The target is an Xcc1710-like domain-containing protein from Maricaulaceae, and the sequence used here may be just one domain of it.

Target sequence: MPPRAPAYQVPPIDAFGDGGFRIGGVRHEGAIALVDGAVRAWPVGEDPKALAVSDFETFLNPDDKPDVVVLGLGAKVVHPPAAVRQAFLDAGVGLEALDTPAACRVYNILAGEARRVWAALIAV

The binder is a nanobody, numbered sequentially along its chain rather than by an antibody scheme.

Starting nanobody sequence: EVQLVESGGGLVQAGGSLRLSCVASGIISNLEGMAWYRQPPGNERDWVATIFRDFIGYADSVKGRFTVSRDNAKNTLYLQMNSLEPEDTATYYCWDILEDIWGQGTLVTVSS

Modelled complex:
Amino acid sequence: MPPRAPAYQVPPIDAFGDGGFRIGGVRHEGAIALVDGAVRAWPVGEDPKALAVSDFETFLNPDDKPDVVVLGLGAKVVHPPAAVRQAFLDAGVGLEALDTPAACRVYNILAGEARRVWAALIAV
Amino acid sequence: EVQLVESGGGLVQAGGSLRLSCVASGIISNLEGMAWYRQPPGNERDWVATIFRDFIGYADSVKGRFTVSRDNAKNTLYLQMNSLEPEDTATYYCWDILEDIWGQGTLVTVSS
């Protein structure tokens, strides 16, 4: 029986809630960024309306950018500030702005398809 | 409140075709993020296909044989399955990724 080709995957988001996330079995408190599967603290507050373009510099680097960022904006669906949407449009990076629970599910399905998908997630 | 109902399963000979339907009801659904999974007898649930906005993806085992599509006017997701093999035997489920809702499944049996 020929071996199956290796599946290249980033660690999925295993759980969320209580102000944090579990990724690859490891607990992370507060908001996080996922950059090619690496978990980083994302030093933003809980109010998605206070997000600024400067909070997204990692995701909008013209020398190293993903195809799409999945943005989790807390417990309820809200819109990110218009300046943030415009910055993503100008950079040619897709932006999927969702409530954080939906963002986690979308991240897992898109990242499992070997797309270059990063995430920025406010904790719930 | 939101319900997904799969249909179109049945017994088919190897090499045959089936089209599965997944009808969404109970809310205004745009079917923006939907997937098909299947559970072969005695096994775990395996990914088959995803449609999310403009993105469409397929598992390697079904590429070229299966096609996912949606008809938003009918609130229906489809899976066209051609060139069926006995290994395609499974209960097929649709999943609304954004709402995290699964259907109850429809059984496909492919006989040799």

The site on the target includes helical residues A102, R105, V106, I109 and L110, strand residues V68, G94, E96, A97 and L98, and loop residues E113 and R115. It mixes hydrophobic side chains with charges of both signs. The starting nanobody meets it with T50, F52, R53 and F55 from CDR2, and W95, I97, L98 and D100 from CDR3. Both chains have an L98, so watch which is meant.

Every structure and binding outcome here is a computer prediction, not a measurement. Each mutant is made from the best design so far, called the reference, and compared with it.

What does I to V at position 97 do? This CDR3 isoleucine lies against the target's R105 and I109 and forms a backbone hydrogen bond with R105.

Result: The mutant is a better predicted binder and becomes the reference. Valine keeps those contacts and also touches the target's V106. The contacts differ little, but a side chain one carbon smaller may settle more easily against the helix.

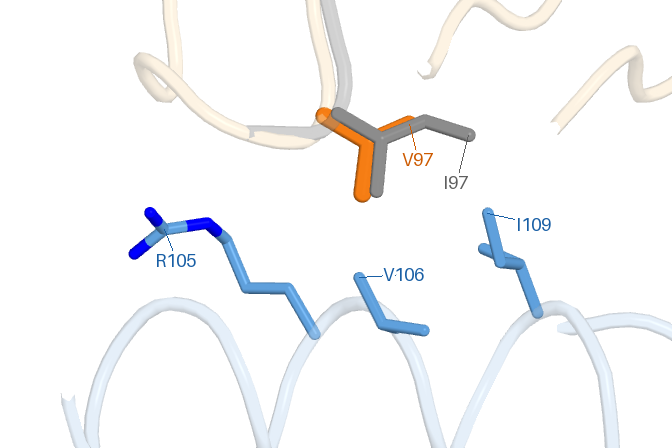
I to V at position 97, with the old side chain in gray, the new one in orange, and the target's R105, V106 and I109 in blue. Throughout, dashed lines are the polar contacts of just the one model drawn; some don't hold up in repeat predictions, and the text doesn't count them.

How does D to E at position 100 fare? The aspartate, also in CDR3, rests against the target's R105.

Result: Computed binding goes down sharply, and the nanobody can no longer be placed with confidence. The charge is unchanged, so the extra length may be the trouble, though there are no reliable contacts to confirm it.

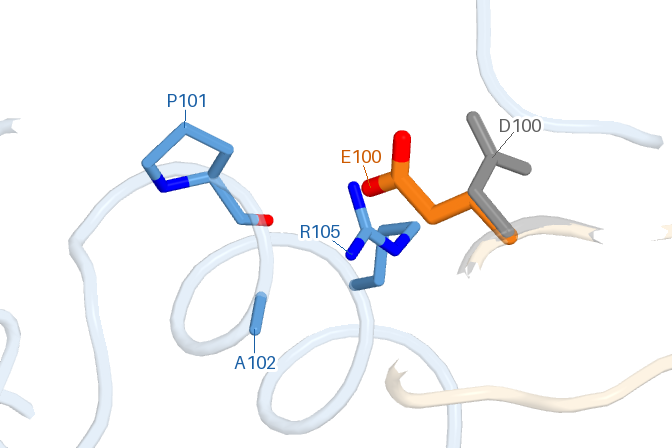
D to E at position 100, with the mutant laid onto the reference pose near the target's P101, A102 and R105.

What happens with R to K at position 53? This CDR2 arginine lies against the target's E96 and forms a salt bridge with it.

Result: Predicted binding is about the same, and the reference stays. Lysine keeps both the contact and the salt bridge, suggesting that either long, positive side chain can serve here.

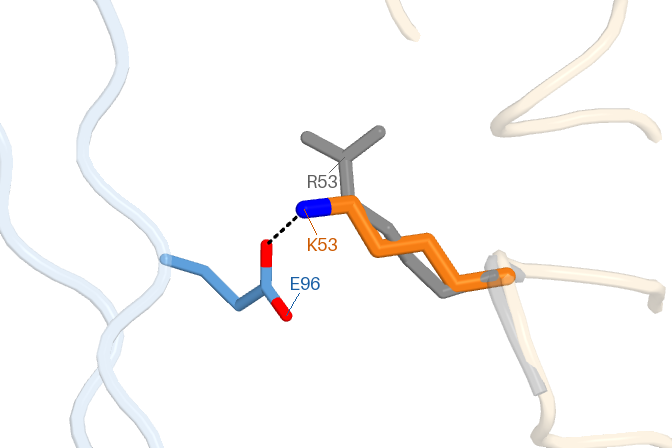
R to K at position 53, beside the target's E96.

What about W to L at position 95? In the reference, this CDR3 tryptophan touches the target's P3 and R105.

Result: The mutation is expected to hurt badly, and no dependable pose emerges. A broad aromatic ring is a good partner for arginine, and leucine probably cannot replace that surface.

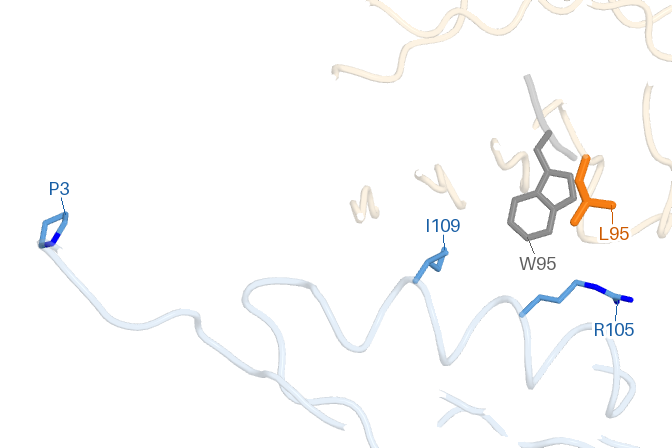
W to L at position 95, with the target's P3, R105 and I109.

What comes of combining T to I at position 50 with D to E at position 100? The CDR2 threonine touches the target's I109, and the aspartate touches its R105.

Result: This is a far poorer predicted binder, with an uncertain placement on the target. Glutamate at position 100 does similar damage alone, so the pair says little about isoleucine at position 50.

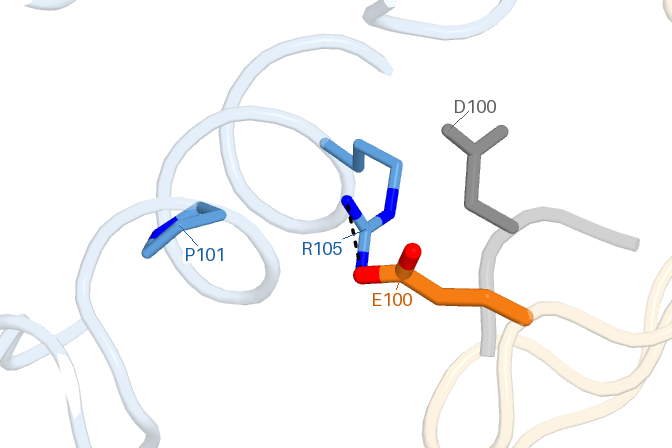
D to E at position 100, one of the two mutations, with the target's P101 and R105.

What is the effect of F to L at position 52? This CDR2 phenylalanine sits against the target's E96, V106 and L110.

Result: Computed binding falls steeply. Leucine still reaches E96 and V106 but misses L110, while the nanobody's framework residue W47 picks up the target's E113. Both side chains are hydrophobic, so the ring's size and flat shape are likely what count.

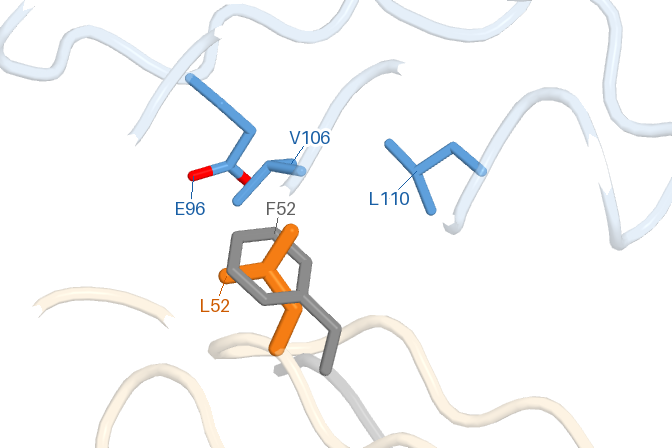
F to L at position 52, with the target's E96, V106 and L110.

How does the nanobody respond to F to R at position 55 together with V to I at position 97? The CDR2 phenylalanine contacts the target's L110, E113 and R115, and the valine contacts its R105, V106 and I109.

Result: The pair is expected to hurt greatly. Isoleucine makes the same contacts as valine, whereas the new arginine loses the ring's packing and brings a positive charge close to the target's R115. Repulsion is a plausible cause, but the mutant also undoes the favorable change at position 97, so the blame may be shared.

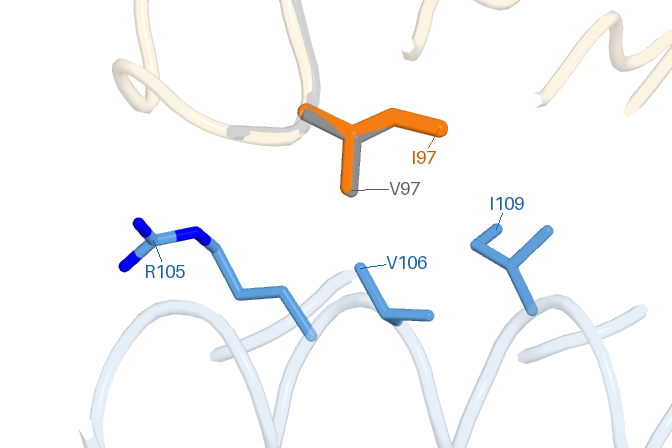
V to I at position 97, one of the two mutations, with the target's R105, V106 and I109.

What follows from D to K at position 54 plus F to Y at position 55? The CDR2 aspartate has no consistent contact with the target, while the phenylalanine lies against the target's L110, E113 and R115.

Result: Computed binding goes up, and this mutant becomes the reference, carrying K54, Y55 and V97. Tyrosine touches the target's V68, E96, L110 and R115 and hydrogen bonds to E96. The nanobody's F52 now reaches the target's L98. Its R53 keeps the salt bridge to E96 but trades packing there for a hydrogen bond to the target's A97 backbone.

A ring with a hydroxyl seems well suited to a hydrophobic patch beside a glutamate. Lysine makes no lasting contact, but it does change the loop's charge, and neither mutation can be credited alone.

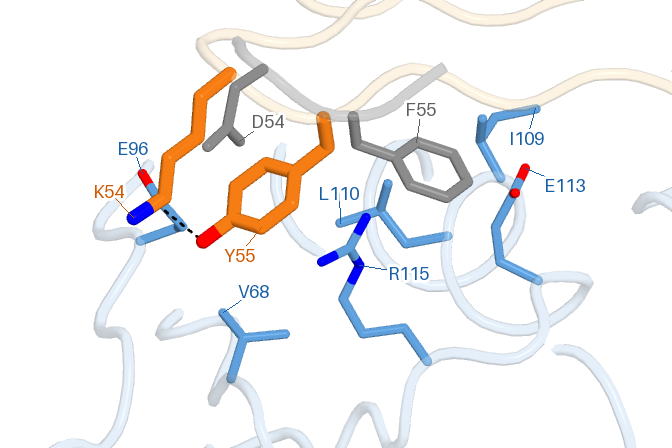
F to Y at position 55 and D to K at position 54, with the target's V68, E96, I109, L110, E113 and R115.

What does R to Y at position 53 bring? The arginine now has both the salt bridge to the target's E96 and the hydrogen bond to its A97 backbone.

Result: The mutant is a much poorer predicted binder. Tyrosine lies against E96 but makes neither bond. The nanobody's F52 also loses the target's L98, and its Y55 loses the hydrogen bond to E96. Since lysine is tolerated in an earlier reference, positive charge is probably what this position needs.

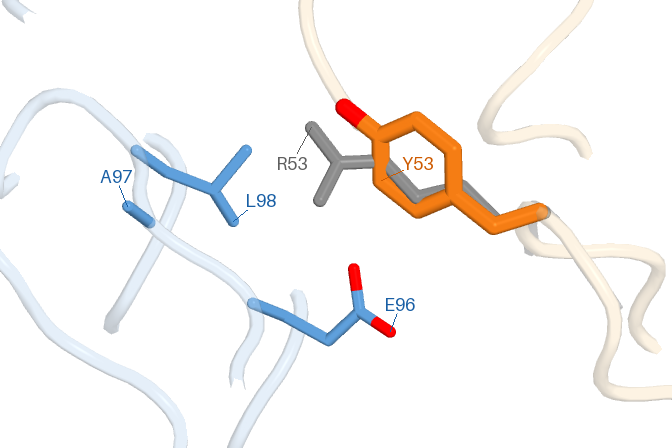
R to Y at position 53, with the target's E96, A97 and L98.

Where does Y to M at position 55 lead? The tyrosine touches the target's V68, E96, L110 and R115 and hydrogen bonds to E96.

Result: Computed binding goes down. Methionine holds only L110 and R115. The nanobody's F52 loses the target's L98, and its R53 goes back to packing on E96 without the A97 bond, while its W47 gains the target's A5. A flexible chain with no hydroxyl apparently does less to hold CDR2 against the strand.

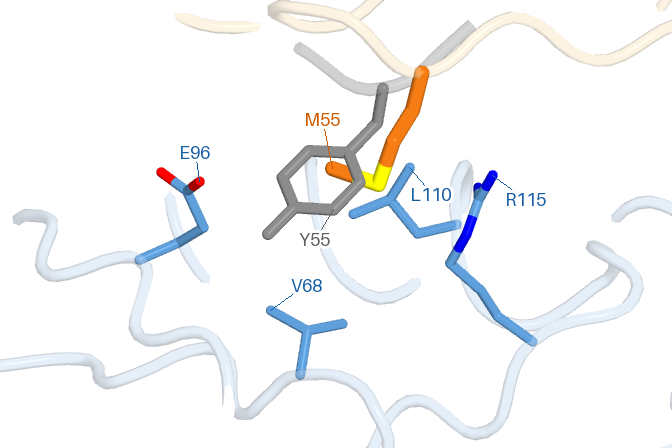
Y to M at position 55, with the target's V68, E96, L110 and R115.

What about G to A at position 57? This CDR2 glycine only grazes the target's E113.

Result: Predicted binding is essentially unchanged, so the glycine stays. Alanine brushes the target's R115, and the nanobody's T50 gains a hydrogen bond to the backbone of the target's I109. There seems to be room for a methyl group at this edge, with no clear benefit.

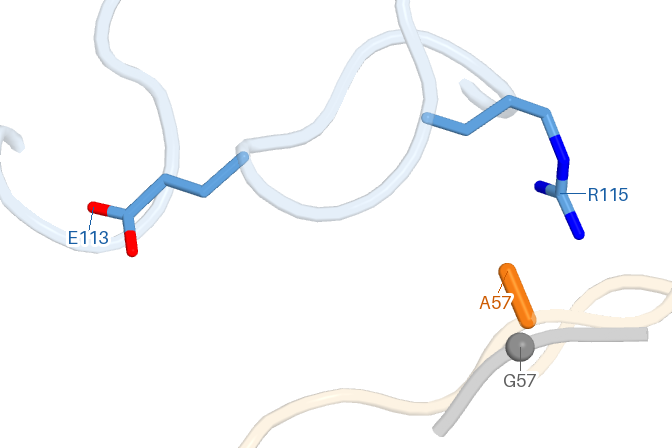
G to A at position 57, near the target's E113 and R115.

How does Y to I at position 55 compare? Again the residue replaced is the tyrosine that spans the target's V68, E96, L110 and R115.

Result: Isoleucine makes a poorer predicted binder. Like methionine, it keeps L110 and R115 but loses V68 and E96, hydrogen bond included. Two differently shaped hydrophobic residues give the same pattern, suggesting that tyrosine's reach and hydroxyl matter.

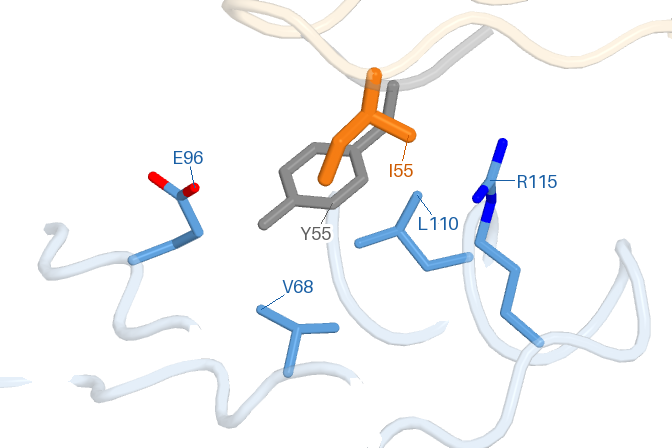
Y to I at position 55, with the target's V68, E96, L110 and R115.

What happens with L to P at position 98? This CDR3 leucine nestles against the target's L98 and A102 and forms a backbone hydrogen bond with its R105.

Result: Computed binding drops a long way, and the nanobody shifts on the target. Proline makes only glancing contact with R105, and the nanobody's F52 loses the target's L98. Proline has less reach than leucine and restricts the backbone, which may explain why the packing and hydrogen bond go together.

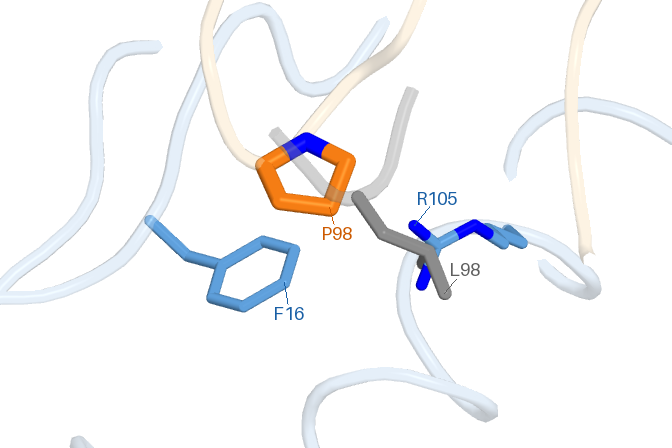
L to P at position 98, with the reference laid onto the new pose and the target's F16 and R105 drawn.

What is the outcome of R to Q at position 53 along with D to V at position 100? The arginine bonds to the target's E96 and A97, and the aspartate lies against its R105.

Result: The combination is expected to hurt severely, and it yields no trustworthy pose. Each mutation removes a charge that faces an opposite one on the target. Either loss could be responsible, and this mutant cannot separate them.

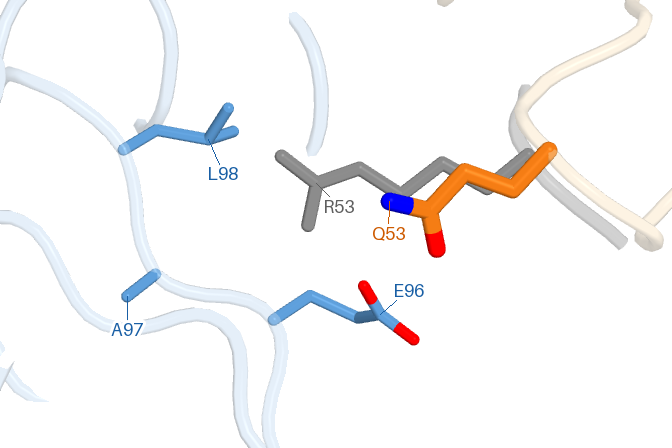
R to Q at position 53, with the mutant laid onto the reference pose beside the target's E96, A97 and L98.

What does F to L at position 52 do now that the reference has K54 and Y55? Here the phenylalanine touches the target's E96, L98, V106 and L110.

Result: Once again the mutant is a far poorer predicted binder. Leucine retains all of these but the target's L98. The nanobody's R53 loses its bond to A97, and its Y55 moves from E96 to touch and hydrogen bond with E113. Leucine misses a different target residue in each setting, which suggests it is too small to span the patch.

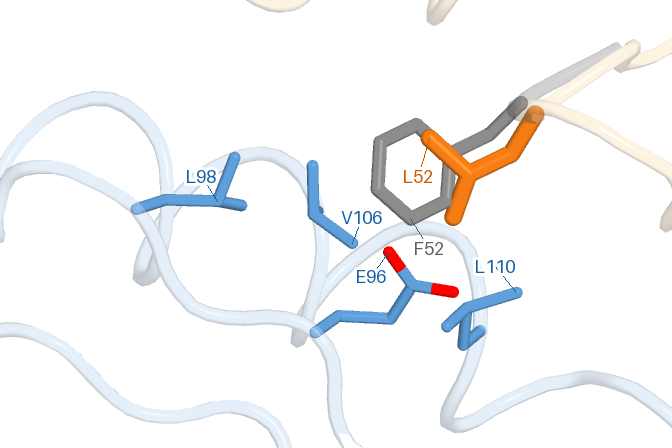
F to L at position 52, with the target's E96, L98, V106 and L110.

How do Y to P at position 55 and L to K at position 98 work together? The tyrosine contacts the target's V68, E96, L110 and R115, while the leucine contacts the target's L98, A102 and R105.

Result: Computed binding goes down heavily, and the nanobody adopts a different pose in which neither new residue keeps hold of the target. Proline removes the ring and hydroxyl, and lysine brings a positive charge to a hydrophobic spot near R105. Both are plausible causes, and their shares are unknown.

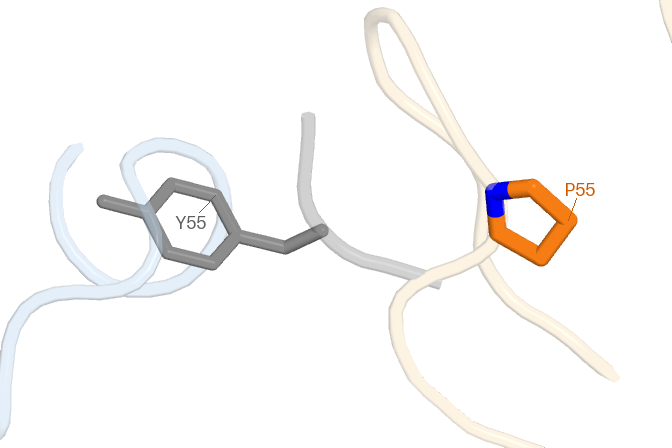
Y to P at position 55, with the reference laid onto the new pose and no target residue near enough to draw.

What is the effect of I to M at position 56? This CDR2 isoleucine makes only faint contact with the target's E113.

Result: The mutation is expected to make little difference and is not kept. Methionine has no persistent contact with the target, consistent with a position at the margin of the interface.

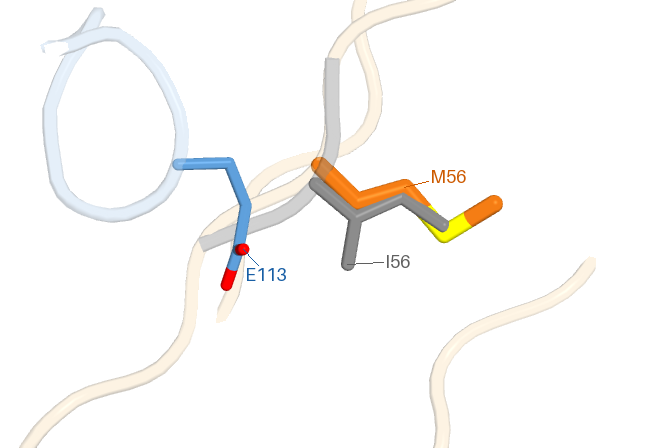
I to M at position 56, near the target's E113.

What comes of T to L at position 50? The small, polar threonine lies against the target's I109.

Result: The mutant is a better predicted binder and becomes the reference. Leucine touches both I109 and L110 on the target. The nanobody's W47 also gains I109, while its F52 gives up L110. A larger hydrophobic side chain probably covers this part of the helix more fully.

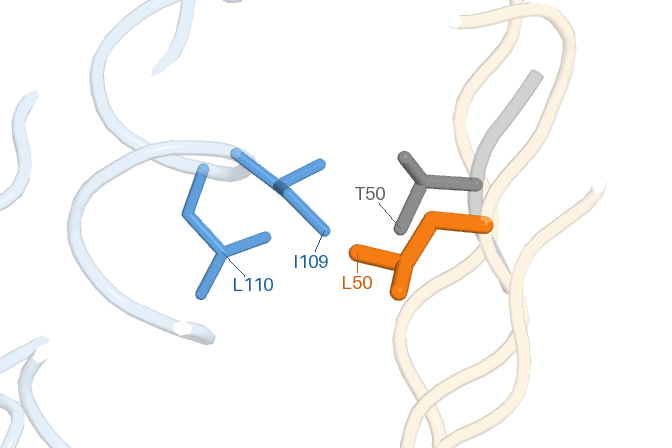
T to L at position 50, with the target's I109 and L110.

That mutant is the best design overall. It carries T to L at position 50, D to K at position 54, F to Y at position 55 and I to V at position 97. It is a far better predicted binder than the starting nanobody, and its interface is modelled with confidence.

Final nanobody sequence: EVQLVESGGGLVQAGGSLRLSCVASGIISNLEGMAWYRQPPGNERDWVALIFRKYIGYADSVKGRFTVSRDNAKNTLYLQMNSLEPEDTATYYCWDVLEDIWGQGTLVTVSS

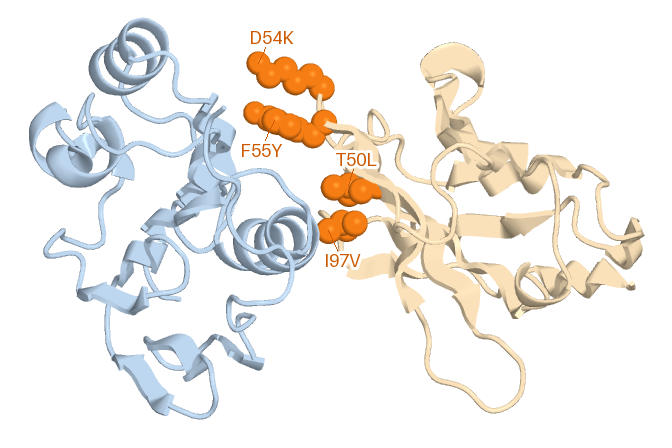
The whole final complex, with the target in pale blue, the nanobody in pale orange and the side chains that differ from the start as orange spheres.

For this target, the predictions favor hydrophobic cover over the helix, with matching charges on either side. The nanobody's L50 and V97, joined by framework W47, gather around the target's I109, and the ring of F52 spans the target's E96, L98 and V106. The target's E96 is best met by a positive residue at position 53 and a hydrogen-bonding tyrosine at position 55. Its R105 is met by the ring of W95, backbone hydrogen bonds from V97 and the nanobody's L98, and a salt bridge from D100 in the final model. That leucine also covers the target's L98 and A102. Positions 56 and 57 tolerate the modest changes tried, and the contribution of K54 is unresolved.

The predictions argue against replacing the rings at positions 52, 55 and 95 with aliphatic side chains, removing the charge at position 53, lengthening the aspartate at position 100, or putting proline at position 98. With less certainty, because those mutations come in pairs, they also discourage a positive charge at position 55 or 98, where it would sit near one of the target's arginines.